Scientist: The target is a Microbacterium (S)-ureidoglycine aminohydrolase cupin domain-containing protein: MTRLEPFQPLDVAAVDVAGISVPDDLRLEGEPSTGFIDVAVVGDTTVGIWEMTAGSMRDIEADEVFVVVSGEATVELIGEDGQVTRTIELRAGSLCRLETGMLTRWHVPVALRKVYILRDIEPEP

The starting antibody Fv, numbered sequentially along each chain, is: VH: QVQLQESGPGLVKPSQTLSLTCSFSGFSLNEFKGSVGWIRQPSGKGLEWLAHIRRTGRKYYNPSLKSRLTISKDTSKNQVSLKITSVTAADTAVYFCARLSGNAIAIDSWGQGTLVTVSS VL: DIQMTQSTSSLSASVGDRVTITCRASQSILLILNWYQQKPGKAVKLLIYWADLLKSGVPSRFSGSGSGTDYTLTISSLQQEDFATYFCQQQNFKTGTFGQGTKLEIK

Backbone model:
Amino acid sequence: MTRLEPFQPLDVAAVDVAGISVPDDLRLEGEPSTGFIDVAVVGDTTVGIWEMTAGSMRDIEADEVFVVVSGEATVELIGEDGQVTRTIELRAGSLCRLETGMLTRWHVPVALRKVYILRDIEPEP
Amino acid sequence: QVQLQESGPGLVKPSQTLSLTCSFSGFSLNEFKGSVGWIRQPSGKGLEWLAHIRRTGRKYYNPSLKSRLTISKDTSKNQVSLKITSVTAADTAVYFCARLSGNAIAIDSWGQGTLVTVSS
Amino acid sequence: DIQMTQSTSSLSASVGDRVTITCRASQSILLILNWYQQKPGKAVKLLIYWADLLKSGVPSRFSGSGSGTDYTLTISSLQQEDFATYFCQQQNFKTGTFGQGTKLEIK
């Protein structure tokens, strides 16, 4: 069981993250798989590792910050009318904030691994 | 494949606590992006969402019923449970277990439902 | 809270008909609008999510459309197995709200 213990660094690149094929109705291109493993809880946040293999998919985001460890992605933000409103390019070292409810399309030409810090609660006023 | 199986008492007397359990197969509660929970349908009426619990343990309740509801999960048994206190005839319904996909934000799997009758 | 209204509670149609079921939100929503099919004695089935995405395994005669406050489910050529009750739903990570349902009956 992989855990981030106090004062014991974890090699993110070496952690085995088992993937599951992206469901057909969310797949856009290729045969991508995604997987994740939670490694720590810090306060009200969950810290983990996420991986997506090459391909494209639709997703809906949660309240998180992540840093890309390896790989590349183009991520499109989808507006209320189904149109792309913004596009970002991710690479190793990219630090990004996502908010609950963002509809996205992920295009991953080279398998991407990210560390996420996720808060699984509704924003408070 | 993914299956959800409700288990409940069938008949409950007014003022007692209604307890329901749902067992999951074909996926693990520890590894599912999303949540599991409960929906009910009184006879001849619409669907009413009750509660769900996310993989992190975060719980969400229908605000109009929150004071009477308790949801919990047992990941070692791959089960989720719901309790409703102080039941009345208004709680007579078919109760469904549900799986809310975090990828789709939709209930992608439902149980067959279990009827619970609160005798008046 | 967002209210979901299906103004038609019951609809009669014949096999082969094109059927449209409507759903209205009390305020604009973010396309997270789902459609479900319910038949007696069977588990409820997800048909469409994100307003227009067909769930894998659902026949292509089903389609969804809409934006803002107004959403529709269309069955392009009604089949015998399509007689059922249809619910729309707005869902987010915290809560969900269902329409009252539209029962599709054989004419």
């Amino acid at each position: 069981m992989t855990r981030l213990e106090p004062f014991q660094p974890l090699d993110v690149a070496a952690v085995d993250v088992a993937g599951i094929s992206v469901p057909d109705d969310l797949r856009l291109e290729g045969e991508p798989s995604t997987g994740f493993i939670d490694v720590a809880v810090v306060g009200d946040t969950t810290v983990g590792i996420w991986e997506m293999t090459a391909g494209s998919m639709r997703d809906i985001e949660a309240d998180e910050v992540f840093v890309v460890v390896s790989g590349e992605a183009t991520v499109e933000l989808i507006g209320e009318d189904g149109q792309v409103t913004r596009t970002i390019e991710l690479r190793a070292g990219s630090l990004c904030r996502l908010e609950t409810g963002m509809l996205t399309r992920w295009h991953v030409p080279v398998a991407l691994r990210k560390v996420y810090i996720l808060r699984d609660i509704e924003p408070e006023p | 494949q993914v299956q959800l199986q409700e288990s409940g008492p069938g008949l409950v007397k007014p003022s007692q606590t209604l307890s329901l359990t749902c067992s999951f197969s074909g996926f693990s509660l520890n590894e599912f992006k999303g949540s599991v929970g409960w929906i009910r349908q009184p006879s001849g009426k619409g669907l009413e969402w009750l509660a769900h619990i996310r993989r992190t343990g975060r719980k969400y309740y229908n605000p109009s019923l929150k004071s009477r509801l308790t949801i919990s999960k047992d990941t070692s048994k791959n089960q989720v449970s719901l309790k409703i206190t102080s039941v009345t005839a208004a709680d007579t319904a078919v109760y469904f277990c549900a799986r809310l996909s975090g990828n789709a934000i939709a209930i992608d799997s439902w149980g067959q439902g279990t009827l619970v009758t609160v005798s008046s | 809270d967002i209210q979901m209204t299906q103004s038609t509670s019951s609809l009669s149609a014949s096999v082969g008909d094109r059927v449209t079921i409507t759903c209205r939100a009390s305020q604009s929503i973010l396309l997270i609008l789902n459609w479900y099919q319910q038949k007696p004695g069977k588990a409820v089935k997800l048909l469409i999510y994100w307003a227009d995405l067909l769930k894998s395994g659902v026949p292509s005669r089903f389609s969804g459309s809409g934006s803002g406050t107004d959403y529709t489910l269309t069955i392009s050529s009604l089949q015998q197995e399509d007689f059922a009750t249809y619910f729309c739903q707005q869902q987010n990570f915290k809560t969900g709200t269902f329409g009252q349902g539209t029962k599709l009956e054989i004419k």

Colleague: All structures and binding changes here are computational predictions, not observations.

Scientist: What do heavy Arg58Thr and Gly102Glu together do to affinity?

Colleague: They lower predicted affinity, so the start remains the template. Heavy Arg58 in CDR-H2 rests against target Ile121, and heavy Gly102 in CDR-H3 grazes target Ile60. The variant has no reliable pose, and neither mutation can be blamed alone.

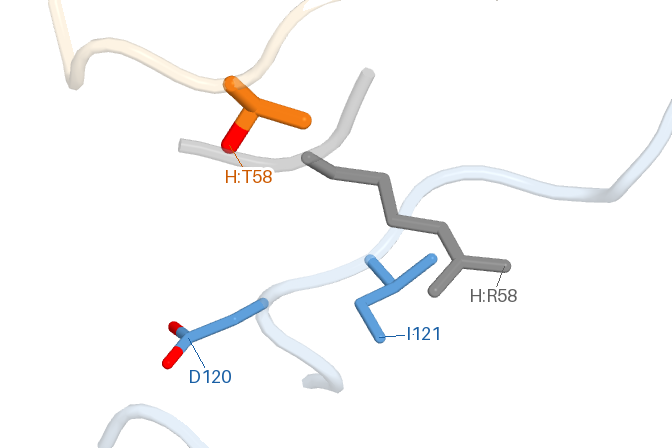
Heavy Arg58Thr is shown near target Asp120 and Ile121, with the old side chain gray, the new one orange and target residues blue. Here and below, any dashes link polar atoms that lie close in one sampled model; the discussion ignores those that don't recur across predictions.

Scientist: Choose one label for light Leu30Lys with Leu53Ile: beneficial, detrimental or neutral.

Colleague: Beneficial, by prediction, and this becomes the template. In CDR-L1, Lys30 lies against target Glu80 as leucine did. In CDR-L2, Ile53 keeps the contact with target Arg58 and adds target Asp25. Heavy Lys33 also gains contact with target Phe36. Complementary charge or extra packing may help, but the two mutations' effects can't be separated.

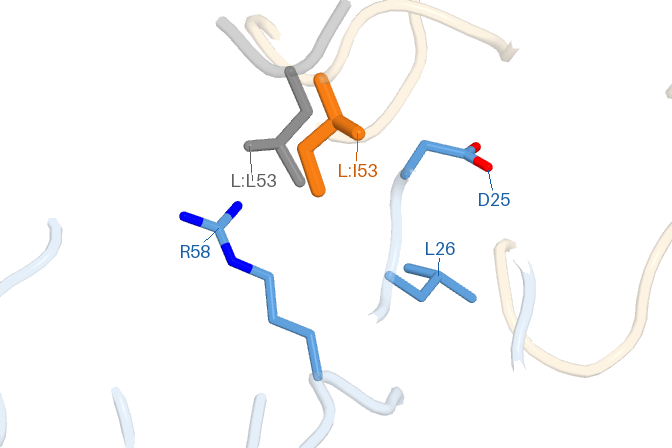
Light Leu53Ile is shown with target Asp25, Leu26 and Arg58.

Scientist: Does light Asp52Asn bind more tightly or more loosely than the template?

Colleague: Neither; it is expected to bind about as well, and isn't kept. This CDR-L2 residue loses a marginal contact with target Arg58. Target Asp25 gains contacts with light Tyr49, Lys55 and Ser56 but loses light Ile53, with no evident net benefit.

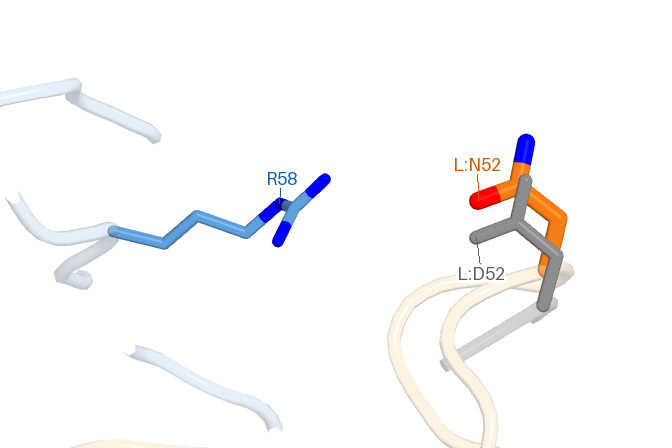
Light Asp52Asn is shown beside target Arg58.

Scientist: Consider light Lys30Phe with Trp50Lys. Do they raise, lower or preserve binding?

Colleague: They lower predicted binding sharply, so the template stands. Light Lys30 contacts target Glu80, while Trp50 in CDR-L2 spreads across target Arg58, Asp59, Ile60 and Leu103. The variant can't be placed with confidence. Losing that broad aromatic surface is a plausible cause, though the phenylalanine may contribute.

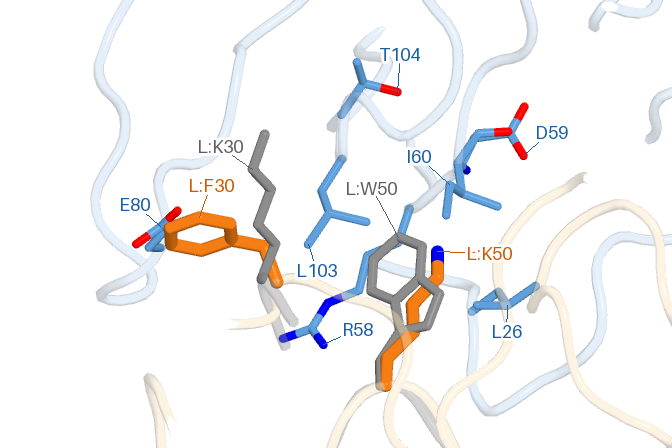
Light Trp50Lys and Lys30Phe are overlaid on the template's pose near target Arg58, Asp59, Ile60, Glu80 and Leu103.

Scientist: Say whether heavy Arg55His raises binding.

Colleague: It doesn't; modelled binding falls steeply, and arginine stays. This CDR-H2 residue lies against target Phe36 and forms a salt bridge with target Asp38. No trustworthy pose emerges with histidine, which is probably too short and too seldom charged to do both jobs.

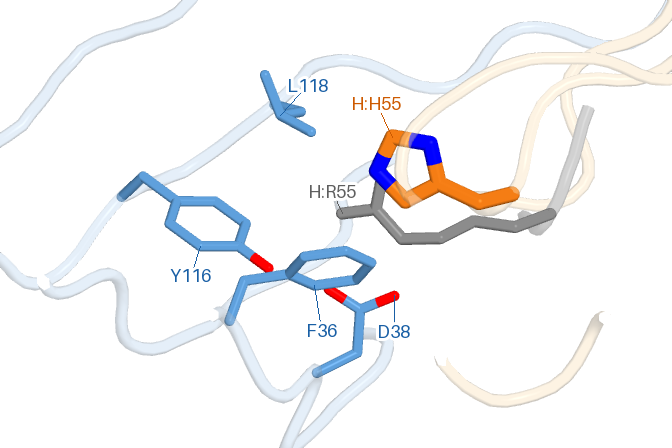
Heavy Arg55His is shown with target Phe36, Asp38, Tyr116 and Leu118.

Scientist: Does heavy Arg55Met with light Leu54Asn enhance binding?

Colleague: No, it greatly reduces predicted binding and is dropped. The new contacts are uncertain, but methionine cannot replace the salt bridge to target Asp38. Light Leu54 in CDR-L2 only brushes target Asp25, so losing the arginine seems the likelier cause.

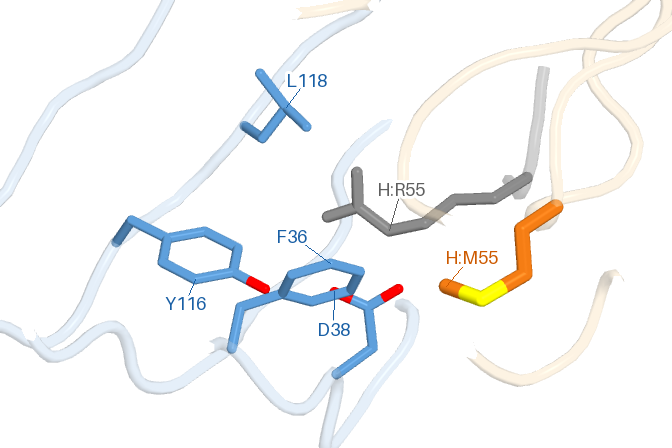
Heavy Arg55Met is overlaid on the template's pose near target Phe36 and Asp38.

Scientist: What do light Ile32Leu and Leu54Asn do to affinity?

Colleague: Nothing meaningful; computed affinity holds steady, and neither is kept. Either side chain at light 32, in CDR-L1, meets target Ile60, and light 54 still only skims target Asp25. That strengthens the suspicion that heavy Arg55Met drives the previous variant's loss.

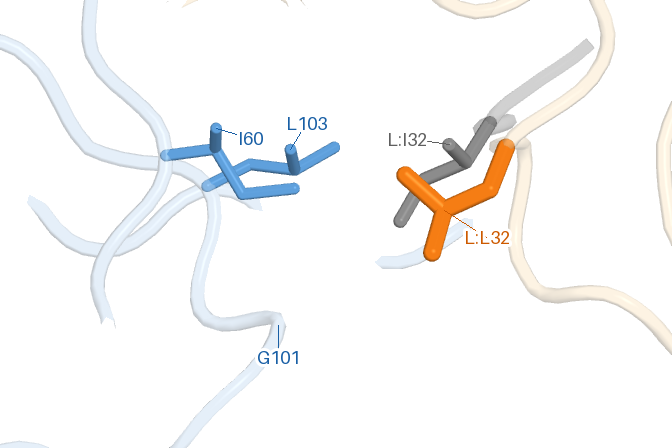
Light Ile32Leu is shown with target Ile60, Gly101 and Leu103.

Scientist: Is light Ser56Lys beneficial, detrimental or neutral?

Colleague: Detrimental in the prediction, so serine stays. This CDR-L2 position trades a hydrogen bond to target Asp25 for packing and a salt bridge with target Asp24, while heavy Lys33 loses target Phe36. A flexible lysine's salt bridge may not repay those losses.

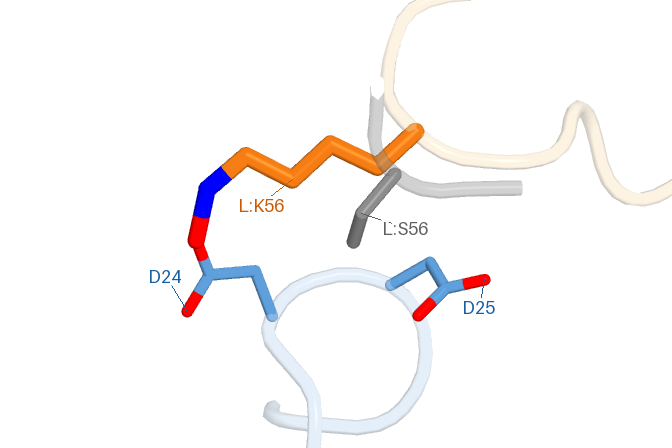
Light Ser56Lys is shown beside target Asp24 and Asp25.

Scientist: Does heavy Thr56Lys bind more tightly or more loosely than the template?

Colleague: More loosely, as modelled, so it is set aside. Threonine in CDR-H2 hydrogen-bonds to target Asp120, and the variant has no dependable pose. Despite its complementary charge, lysine may be too long to replace that hydroxyl.

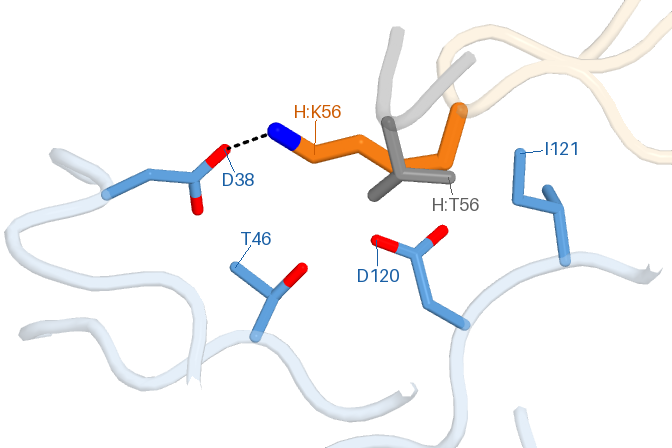
Heavy Thr56Lys is shown with target Asp38, Thr46, Asp120 and Ile121.

Scientist: Consider heavy Ile105Ala. Does it raise, lower or preserve binding?

Colleague: It raises predicted binding and joins the template. Isoleucine in CDR-H3 presses against target Ile60, which alanine hardly reaches. Meanwhile, target Asp25 gains a salt bridge with light Lys55, and its backbone gains hydrogen bonds with light Tyr49 and Ser56. Light Ile53 loses that aspartate, and heavy Lys33 loses target Phe36. The smaller side chain may let the interface settle differently.

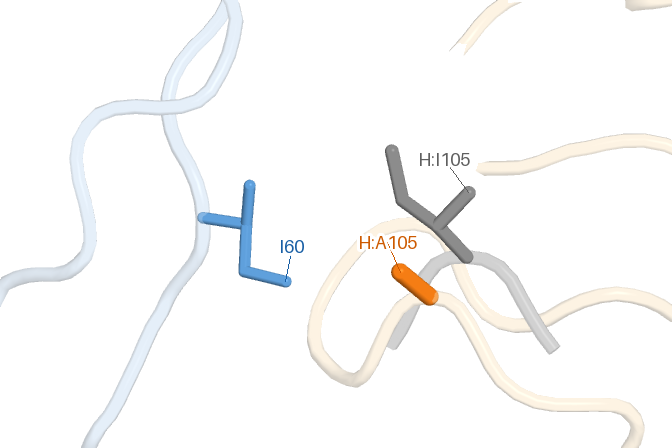
Heavy Ile105Ala is shown beside target Ile60.

Scientist: Say whether heavy Ala104Lys raises binding.

Colleague: It is predicted to, and it is carried forward. Alanine in CDR-H3 only grazes target Ile60, whereas lysine forms a salt bridge with target Asp25 and lies along target Leu26. Its charged tip and hydrocarbon stem seem to suit that pair. Light Lys55 gives up its own bridge to the aspartate, while heavy Arg55 and Thr56 add packing against target Asp38 and Thr46, respectively.

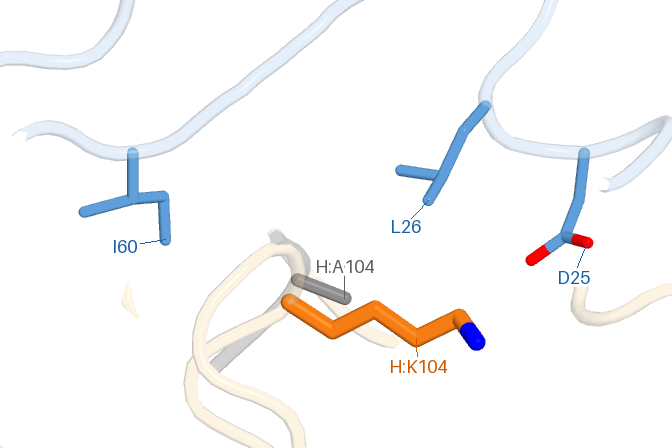
Heavy Ala104Lys is shown with target Asp25, Leu26 and Ile60.

Scientist: Does light Tyr49Gln enhance binding?

Colleague: No, computed binding is far weaker, so tyrosine stays. This framework residue covers target Asp25 and Leu26 and hydrogen-bonds to the aspartate's side chain and backbone. Glutamine keeps only the side-chain bond. Despite some new packing elsewhere, heavy Lys33 loses its bonds to target Asp59 and Ile60, and heavy Asn103 loses target Leu26. The ring appears to support contacts on both chains.

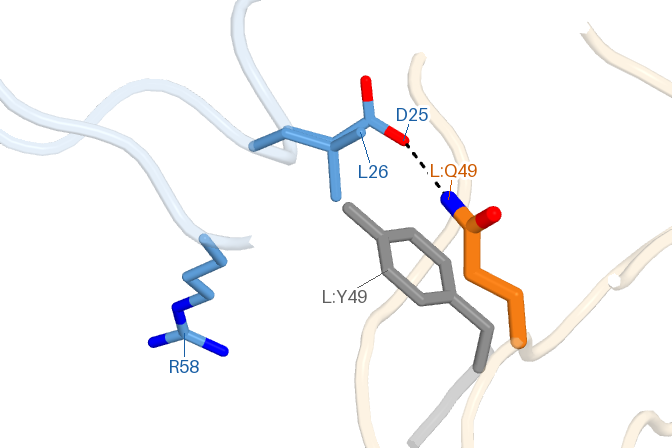
Light Tyr49Gln is shown with target Asp25, Leu26 and Arg58.

Scientist: What does heavy Ile107Leu do to affinity?

Colleague: It raises predicted affinity, giving a new template. Neither side chain at this CDR-H3 position makes lasting contact with the target, and the added packing by heavy Arg55 and Thr56 disappears. The contacts don't explain the gain.

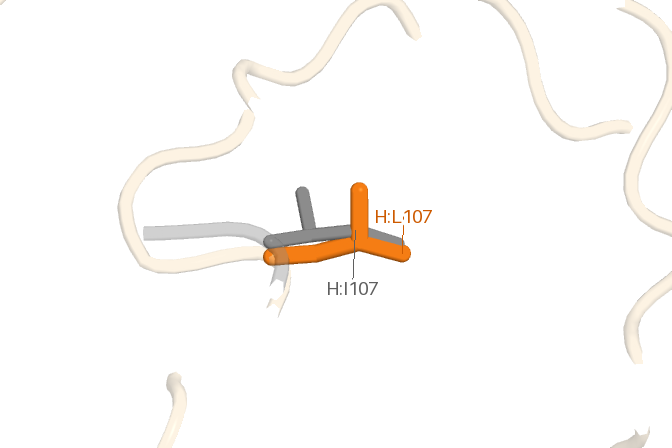
Heavy Ile107Leu is shown with no target residue near enough to draw.

Scientist: Choose one label for heavy Asn103Trp: beneficial, detrimental or neutral.

Colleague: Strongly detrimental, as modelled, so asparagine remains. Both side chains touch target Leu26 from CDR-H3, but only asparagine hydrogen-bonds to target Asp59. The lost bond, the added bulk or both may be responsible.

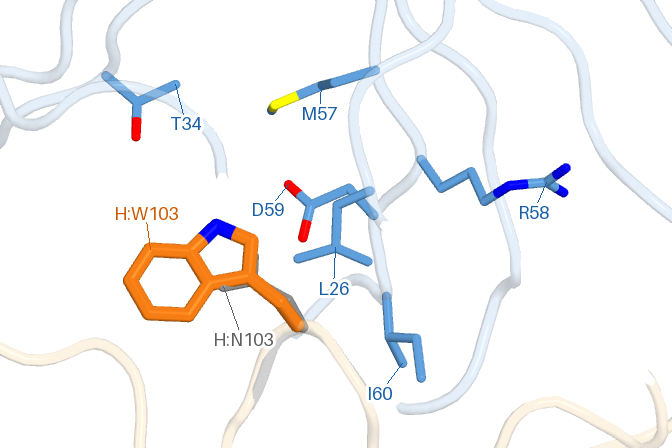
Heavy Asn103Trp is shown among target residues including Leu26, Arg58 and Asp59.

Scientist: Does light Lys30Val bind more tightly or more loosely than the template?

Colleague: Neither; expected binding is about the same, and lysine stays. Valine sits against target Glu80 just as lysine does, suggesting that positive charge isn't essential here.

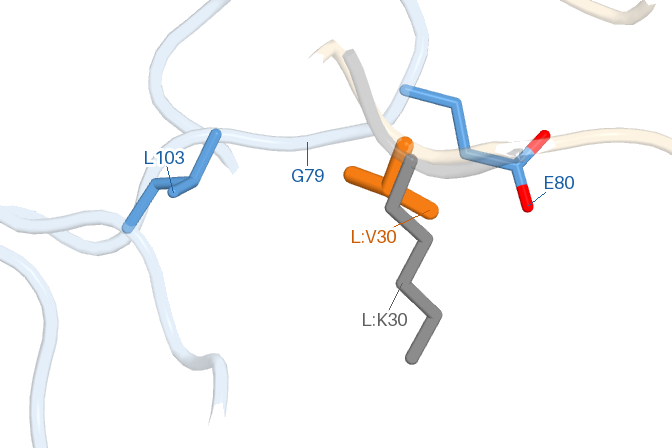
Light Lys30Val is shown with target Gly79, Glu80 and Leu103.

Scientist: Which design is best overall?

Colleague: The one carrying light Leu30Lys and Leu53Ile with heavy Ala104Lys, Ile105Ala and Ile107Leu. It is predicted to bind far better than the start, with a confidently modelled interface. Its sequence is: VH: QVQLQESGPGLVKPSQTLSLTCSFSGFSLNEFKGSVGWIRQPSGKGLEWLAHIRRTGRKYYNPSLKSRLTISKDTSKNQVSLKITSVTAADTAVYFCARLSGNKAALDSWGQGTLVTVSS VL: DIQMTQSTSSLSASVGDRVTITCRASQSIKLILNWYQQKPGKAVKLLIYWADILKSGVPSRFSGSGSGTDYTLTISSLQQEDFATYFCQQQNFKTGTFGQGTKLEIK

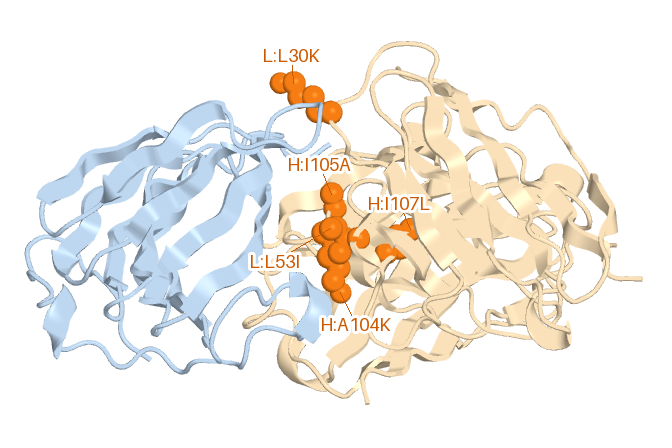
The final complex shows the target in pale blue, the binder in pale orange and side chains differing from the start as orange spheres.

Scientist: What does this target want from a binder?

Colleague: The predictions favor well-placed partners for its aspartates, combined with packing on nearby hydrophobic residues. Heavy Arg55 serves target Asp38 and Phe36, while heavy Lys104 and light Tyr49 serve target Asp25 and Leu26. Heavy Lys33 pairs with target Asp59, and light Trp50 lays a broad ring across that strand. Small polar side chains are preferred at heavy Thr56, heavy Asn103 and light Ser56, which hydrogen-bond to target Asp120, Asp59 and Asp25, respectively.

They also favor alanine at heavy 105 and leucine at heavy 107, while light 30, 32, 52 and 54 tolerate some change. They argue against replacing heavy Arg55, light Tyr49 or probably light Trp50, and against a bulky ring at heavy 103. Positive charge alone isn't enough on this acidic surface: lysine improves predicted binding at heavy 104 but weakens it at position 56 of either chain.